Side-chain replacements in a minibinder against a tail terminator

The target is the tail terminator of Corynebacterium aquilae, or possibly one domain of it: MTLGMRLVEQHFRTQHPGVMVTHKVPKPRPQTFVRIDQGAAQPVDLVIDRSLVIVQVYAPSLQAAFLLADELRTTMRSIDADCADVFGWVEQAGPQEWADPDLRDTARVQFTGHLYHDNRE

The starting binder has 82 residues: MSNAEELFELSKFKINKAADLQSRKFVQASAKLFRRVKGYFTPDQKRELIALAKEQLAAIPGPSPELRQAFEDLIQEIREAI

The site spans a helical stretch of the target (R77 to D82), neighbouring strands bearing I48, R50, F87, V90 and Y116, and loop residues including V44 and D45. The binder meets it with its first two helices. All structures and effects described here come from computer prediction, not measurement. Each trial makes one replacement in the working design, the best binder so far.

Trial 1. L7→F, in the binder's first helix, is predicted to impair binding. Leucine rests against target V44, and phenylalanine keeps that contact while also reaching I48. The added contact brings no benefit, perhaps because the rigid ring fits less comfortably than the smaller aliphatic chain. L7 stays.

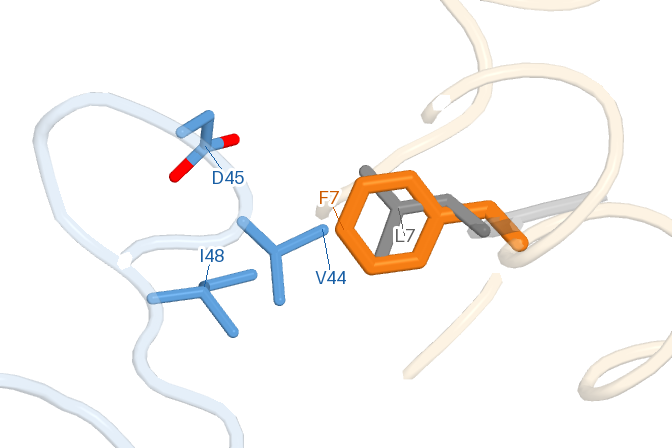
L7→F beside target V44, D45 and I48, with the old side chain gray, the new one orange and target residues blue. Throughout, dashed lines are the polar contacts of just the one model drawn; the text follows the consensus of the predictions, so the two can differ.

Trial 2. L33→E, in the second helix, ranks far lower. Leucine lies against the ring of target F87, whereas the glutamate variant cannot be placed on the target with confidence. A carboxylate is costly to strip of water and probably makes a poor partner for this nonpolar surface. L33 is kept.

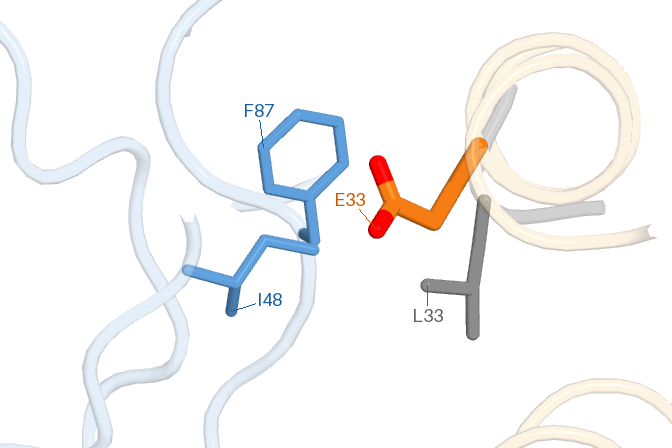
L33→E laid onto the earlier design's pose, near target I48 and F87.

Trial 3. L10→E, in the first helix, is expected to hurt greatly. Leucine makes a hydrophobic contact with target Y116, and with glutamate the model finds no reliable arrangement of the complex. The likely cause is again a charge placed where a nonpolar group covers an aromatic ring. Leucine remains.

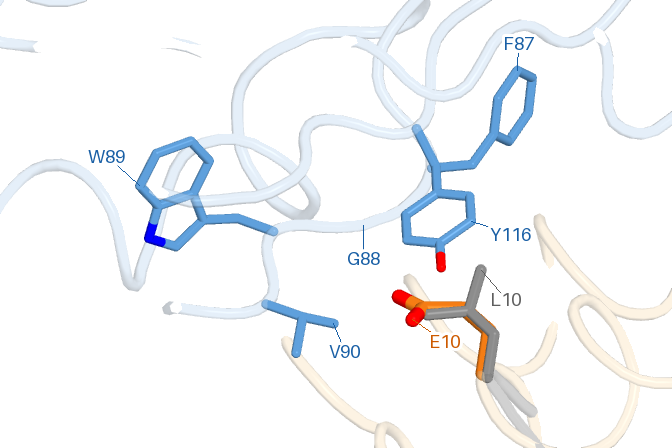
L10→E laid onto the earlier design's pose, with target F87, G88, W89, V90 and Y116.

Trial 4. With K25→F, in the second helix, the design is predicted to bind much worse. Lysine lies along target A81 and forms a salt bridge with D82. Phenylalanine cannot pair with the acid and only grazes A81. Elsewhere, binder A29 loses touch with A81 and binder Y40 loses its hydrogen bond to target D45. The lysine, whose charge seems to matter, is retained.

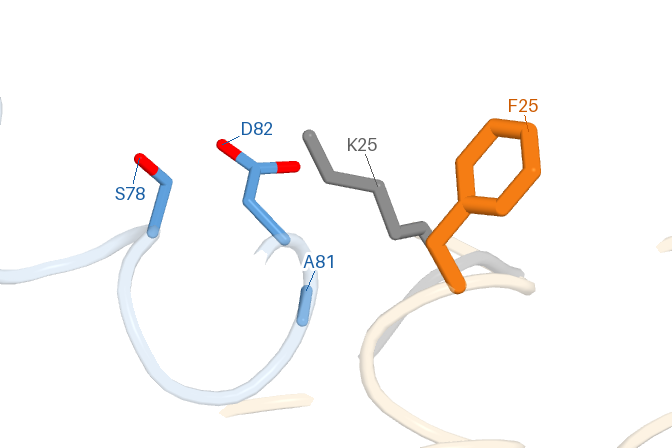
K25→F near target S78, A81 and D82.

Trial 5. E6→K, in the first helix, comes out far behind in the prediction. Glutamate forms a salt bridge with target R50 and a hydrogen bond with Y116, and fits against both. Lysine gives up these interactions and brings a positive charge close to R50, probably turning attraction into repulsion. E6 stays.

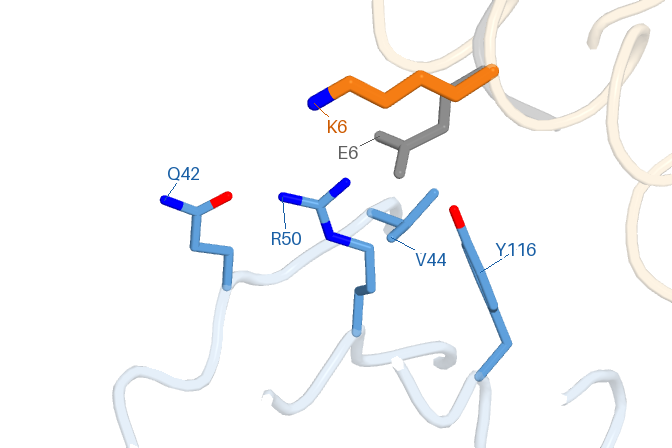
E6→K with target Q42, V44, R50 and Y116.

Trial 6. F13→H, in the first helix, ranks lower. Both rings touch target V90, but histidine is smaller and more polar, so it is plausibly the poorer match for a valine. Binder R36 also ends up near the like charge of target R120, which may contribute. Phenylalanine is kept.

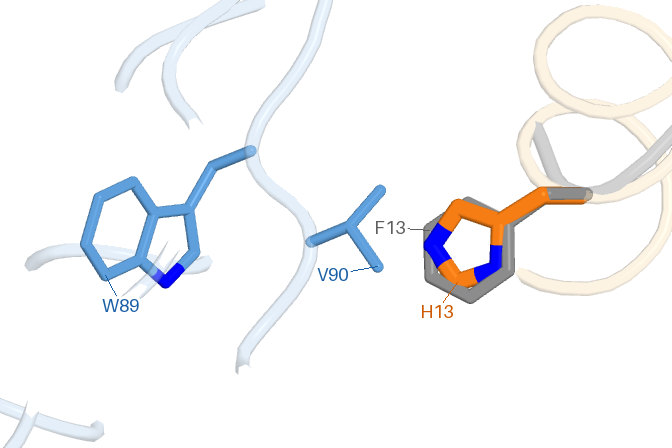
F13→H beside target W89 and V90.

Trial 7. F26→D, in the second helix, is predicted to improve binding. Phenylalanine lies across target R77, S78 and A81. Aspartate abandons those contacts and sits near the like charge of target D80, so the contacts do not explain the gain. One possibility is that removing a bulky ring lets the helices settle better. D26 enters the working design.

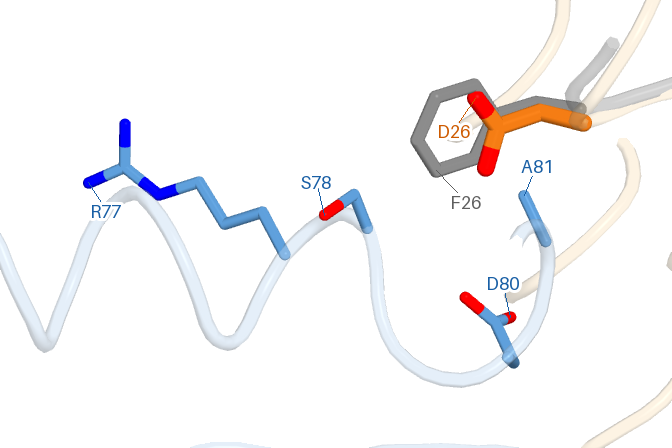
F26→D with target R77, S78, D80 and A81.

Trial 8. V37→D, in the second helix, is expected to hurt. Valine only brushes target D45 and I48, but aspartate puts a negative charge beside D45, a likely source of repulsion. Binder L7 gains a contact with D45, while binder N3 loses its hydrogen bond to the backbone of target V44. Even a marginal position can apparently do harm through its charge, and V37 remains.

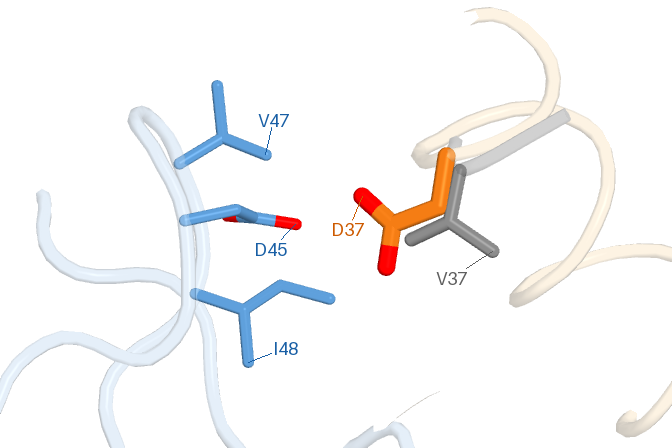
V37→D near target D45, V47 and I48.

Trial 9. P61→E, in a binder loop, leaves the ranking about the same. Neither residue makes lasting contact with the target, which is consistent with the lack of effect. The working design keeps proline.

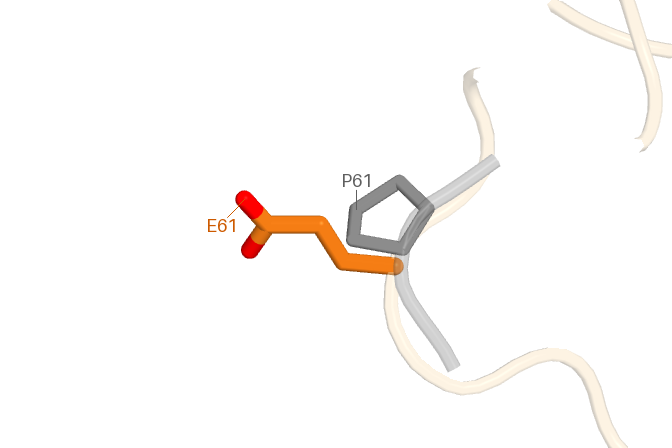
P61→E, with no target residue close enough to draw.

Trial 10. K25→R, in the second helix, is predicted to bind about as well. Arginine preserves the contact with target A81 and the salt bridge with D82, and adds a hydrogen bond to the A81 backbone without evident benefit. Set beside trial 4, this suggests that either long, positive side chain serves. K25 stays.

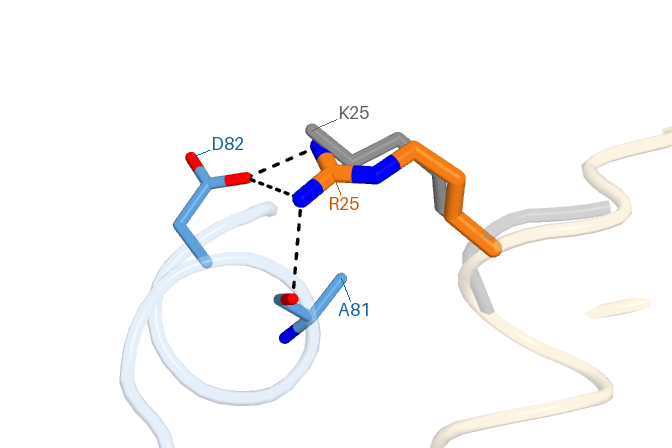
K25→R beside target A81 and D82.

Trial 11. L33→Q, in the second helix, comes out far behind in the prediction. Glutamine scarcely reaches target F87, against which leucine rests. Because a neutral amide fares badly as well as glutamate, the loss of hydrophobic contact is a better explanation than charge alone. L33 is retained.

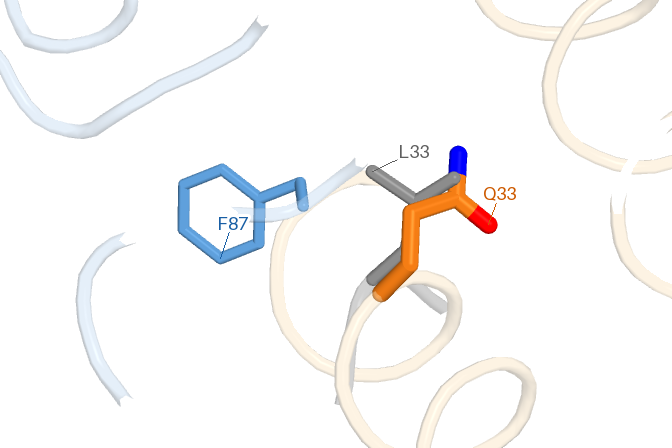
L33→Q next to target F87.

Trial 12. D26→W, in the second helix, is predicted to impair binding severely. Tryptophan removes the like-charge pairing with target D80, leans on R77 and hydrogen-bonds to its backbone. However, binder K17 loses its own bond to that backbone and its salt bridge with D80, and binder K14 no longer lies against target F87. A new salt bridge from binder K32 to D80 does not compensate. As with phenylalanine, a large ring here seems to get in the way, so D26 stays.

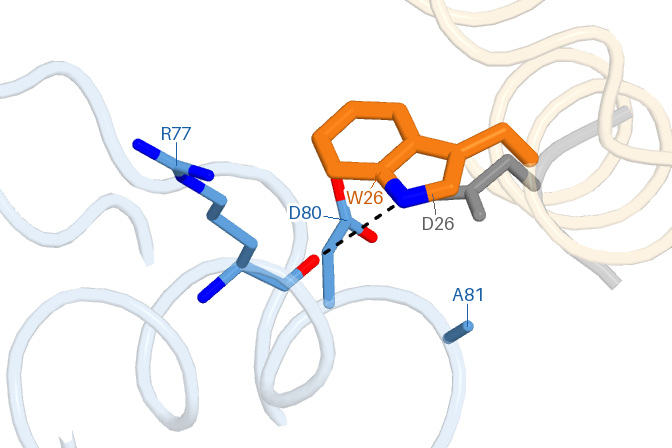
D26→W with target R77, D80 and A81.

Trial 13. Y40→H, in the second helix, ranks higher. In the working design, tyrosine touches target D45 but no longer has the hydrogen bond seen at the start. Histidine both touches D45 and hydrogen-bonds to it, perhaps because the shorter side chain positions its donor better. H40 is carried forward.

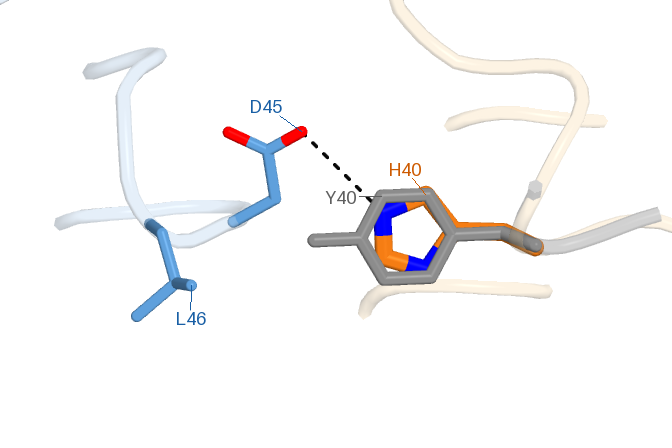
Y40→H beside target D45 and L46.

Trial 14. K54→E, in the third helix, comes out level in the prediction. Neither side chain engages the target steadily. Binder K17 and A29 lose their close contacts with target R77 and D80 respectively, at no apparent cost. The charge reversal is not adopted.

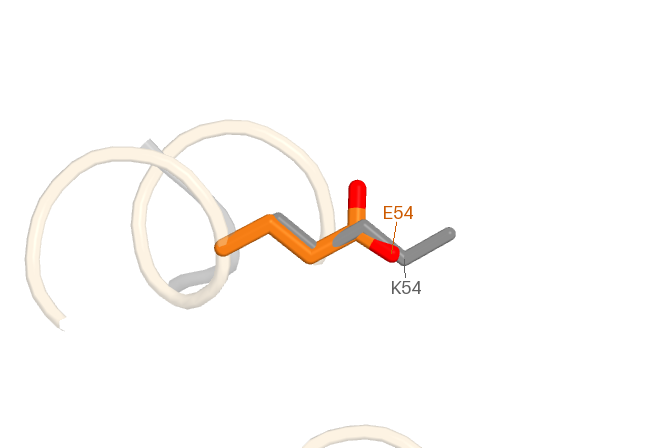
K54→E, with no target residue near enough to show.

Trial 15. E6→D, in the first helix, is expected to make little difference. The shorter acid fits less closely against target R50 but keeps the salt bridge, along with the hydrogen bond and contact to Y116. Binder A29 also slips away from target D80. Together with trial 5, this suggests that charge matters more than length at position 6. E6 remains.

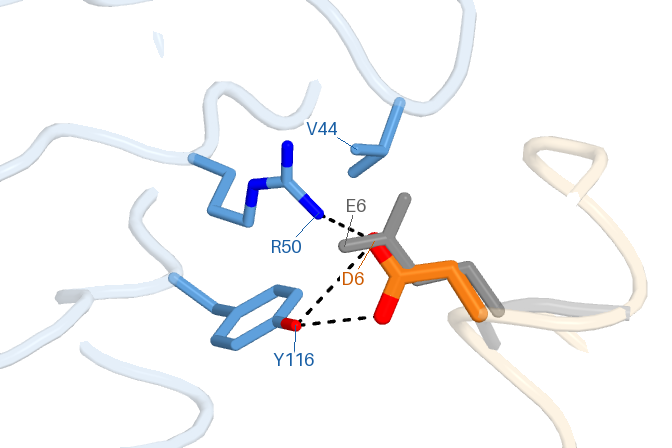
E6→D with target V44, R50 and Y116.

Trial 16. With A29→H, in the second helix, the design is predicted to bind far worse. Alanine sits against target D80 and A81. Histidine still touches A81 and hydrogen-bonds to the backbone of both, but binder K32 loses its bonds to the backbone of target D80 and C83. The larger residue probably crowds a close approach that K32 depends on. Alanine is kept.

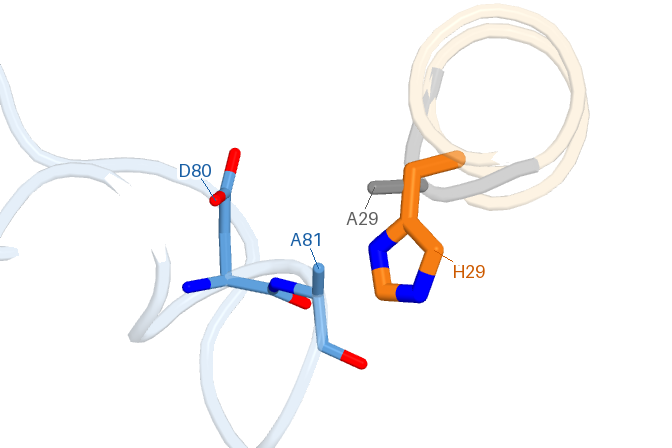
A29→H against target D80 and A81.

Trial 17. K17→W, in the first helix, ranks about the same. Tryptophan preserves lysine's contact with target R77 and the hydrogen bond to its backbone, but gives up the salt bridge with D80. Binder D26 gains a hydrogen bond to target S78, while binder K14 loses its hold on target F87. These changes may offset one another, or the lost interactions may contribute little. K17 stays.

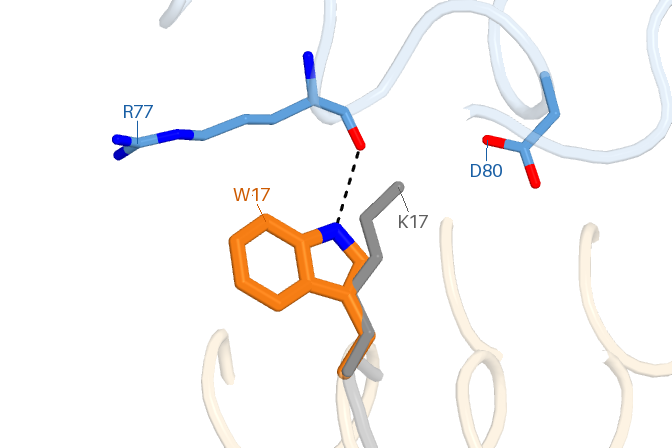
K17→W near target R77 and D80.

Trial 18. K14→A, in the first helix, comes out ahead in the prediction. Lysine forms a salt bridge with target D80, lies against F87 and hydrogen-bonds to its backbone, whereas alanine makes no persistent contact. Elsewhere, binder D20 gains a salt bridge with target R77, binder L21 meets the same arginine, and binder D26 hydrogen-bonds to target S78, although binder H40 fits less closely against target D45. Removing the long side chain may let the binder settle toward the target's helix. A14 joins the working design.

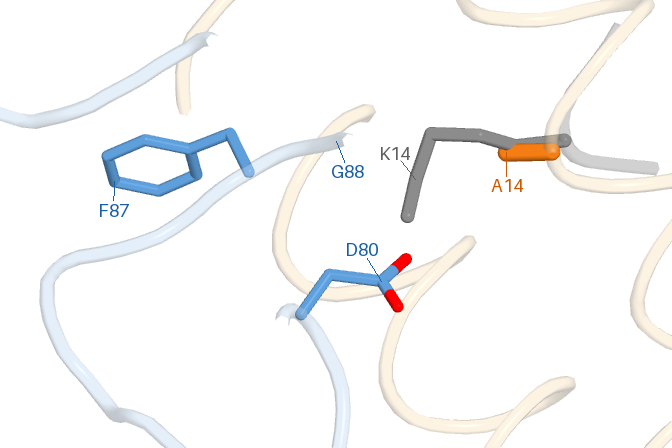
K14→A with target D80, F87 and G88.

The best design overall carries F26→D + Y40→H + K14→A. It ranks far higher than the starting binder, and its interface is predicted with confidence: MSNAEELFELSKFAINKAADLQSRKDVQASAKLFRRVKGHFTPDQKRELIALAKEQLAAIPGPSPELRQAFEDLIQEIREAI

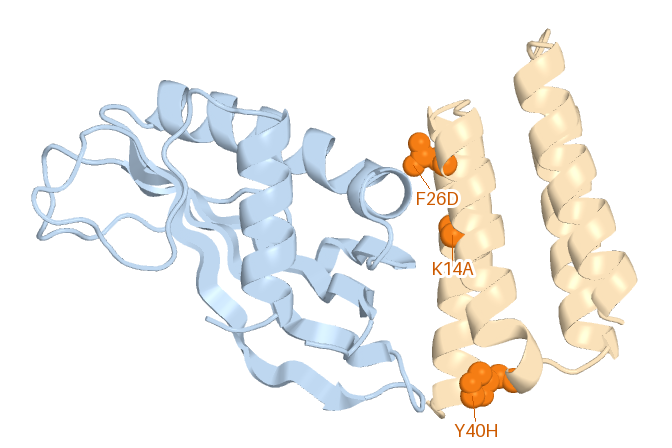
The whole final complex, with the target pale blue, the binder pale orange and side chains that differ from the start as orange spheres.

The predictions favor a hydrophobic core of binder L10 on target Y116, L33 on F87 and F13 on V90, with leucine preferred to phenylalanine at position 7 beside V44. Around it, they favor an acid at binder position 6 for target R50, lysine or arginine at 25 for D82, and histidine at 40 as a hydrogen-bond partner for D45. Binder K32 bonds to the target backbone from D80 to V86, and binder R36 covers target V47, I48 and F87 while pairing with D118, though neither is tested by replacement.

Near target R77 to A81 and F87, the predictions favor small side chains at binder positions 14, 26 and 29, while 17 accepts lysine or tryptophan. They disfavor polar replacements in the hydrophobic core, aromatic rings at 25, 26 or 29, a positive charge at 6 and a negative one at 37. Extra contacts at one position are not by themselves expected to help, especially when they cost the neighbouring residues theirs.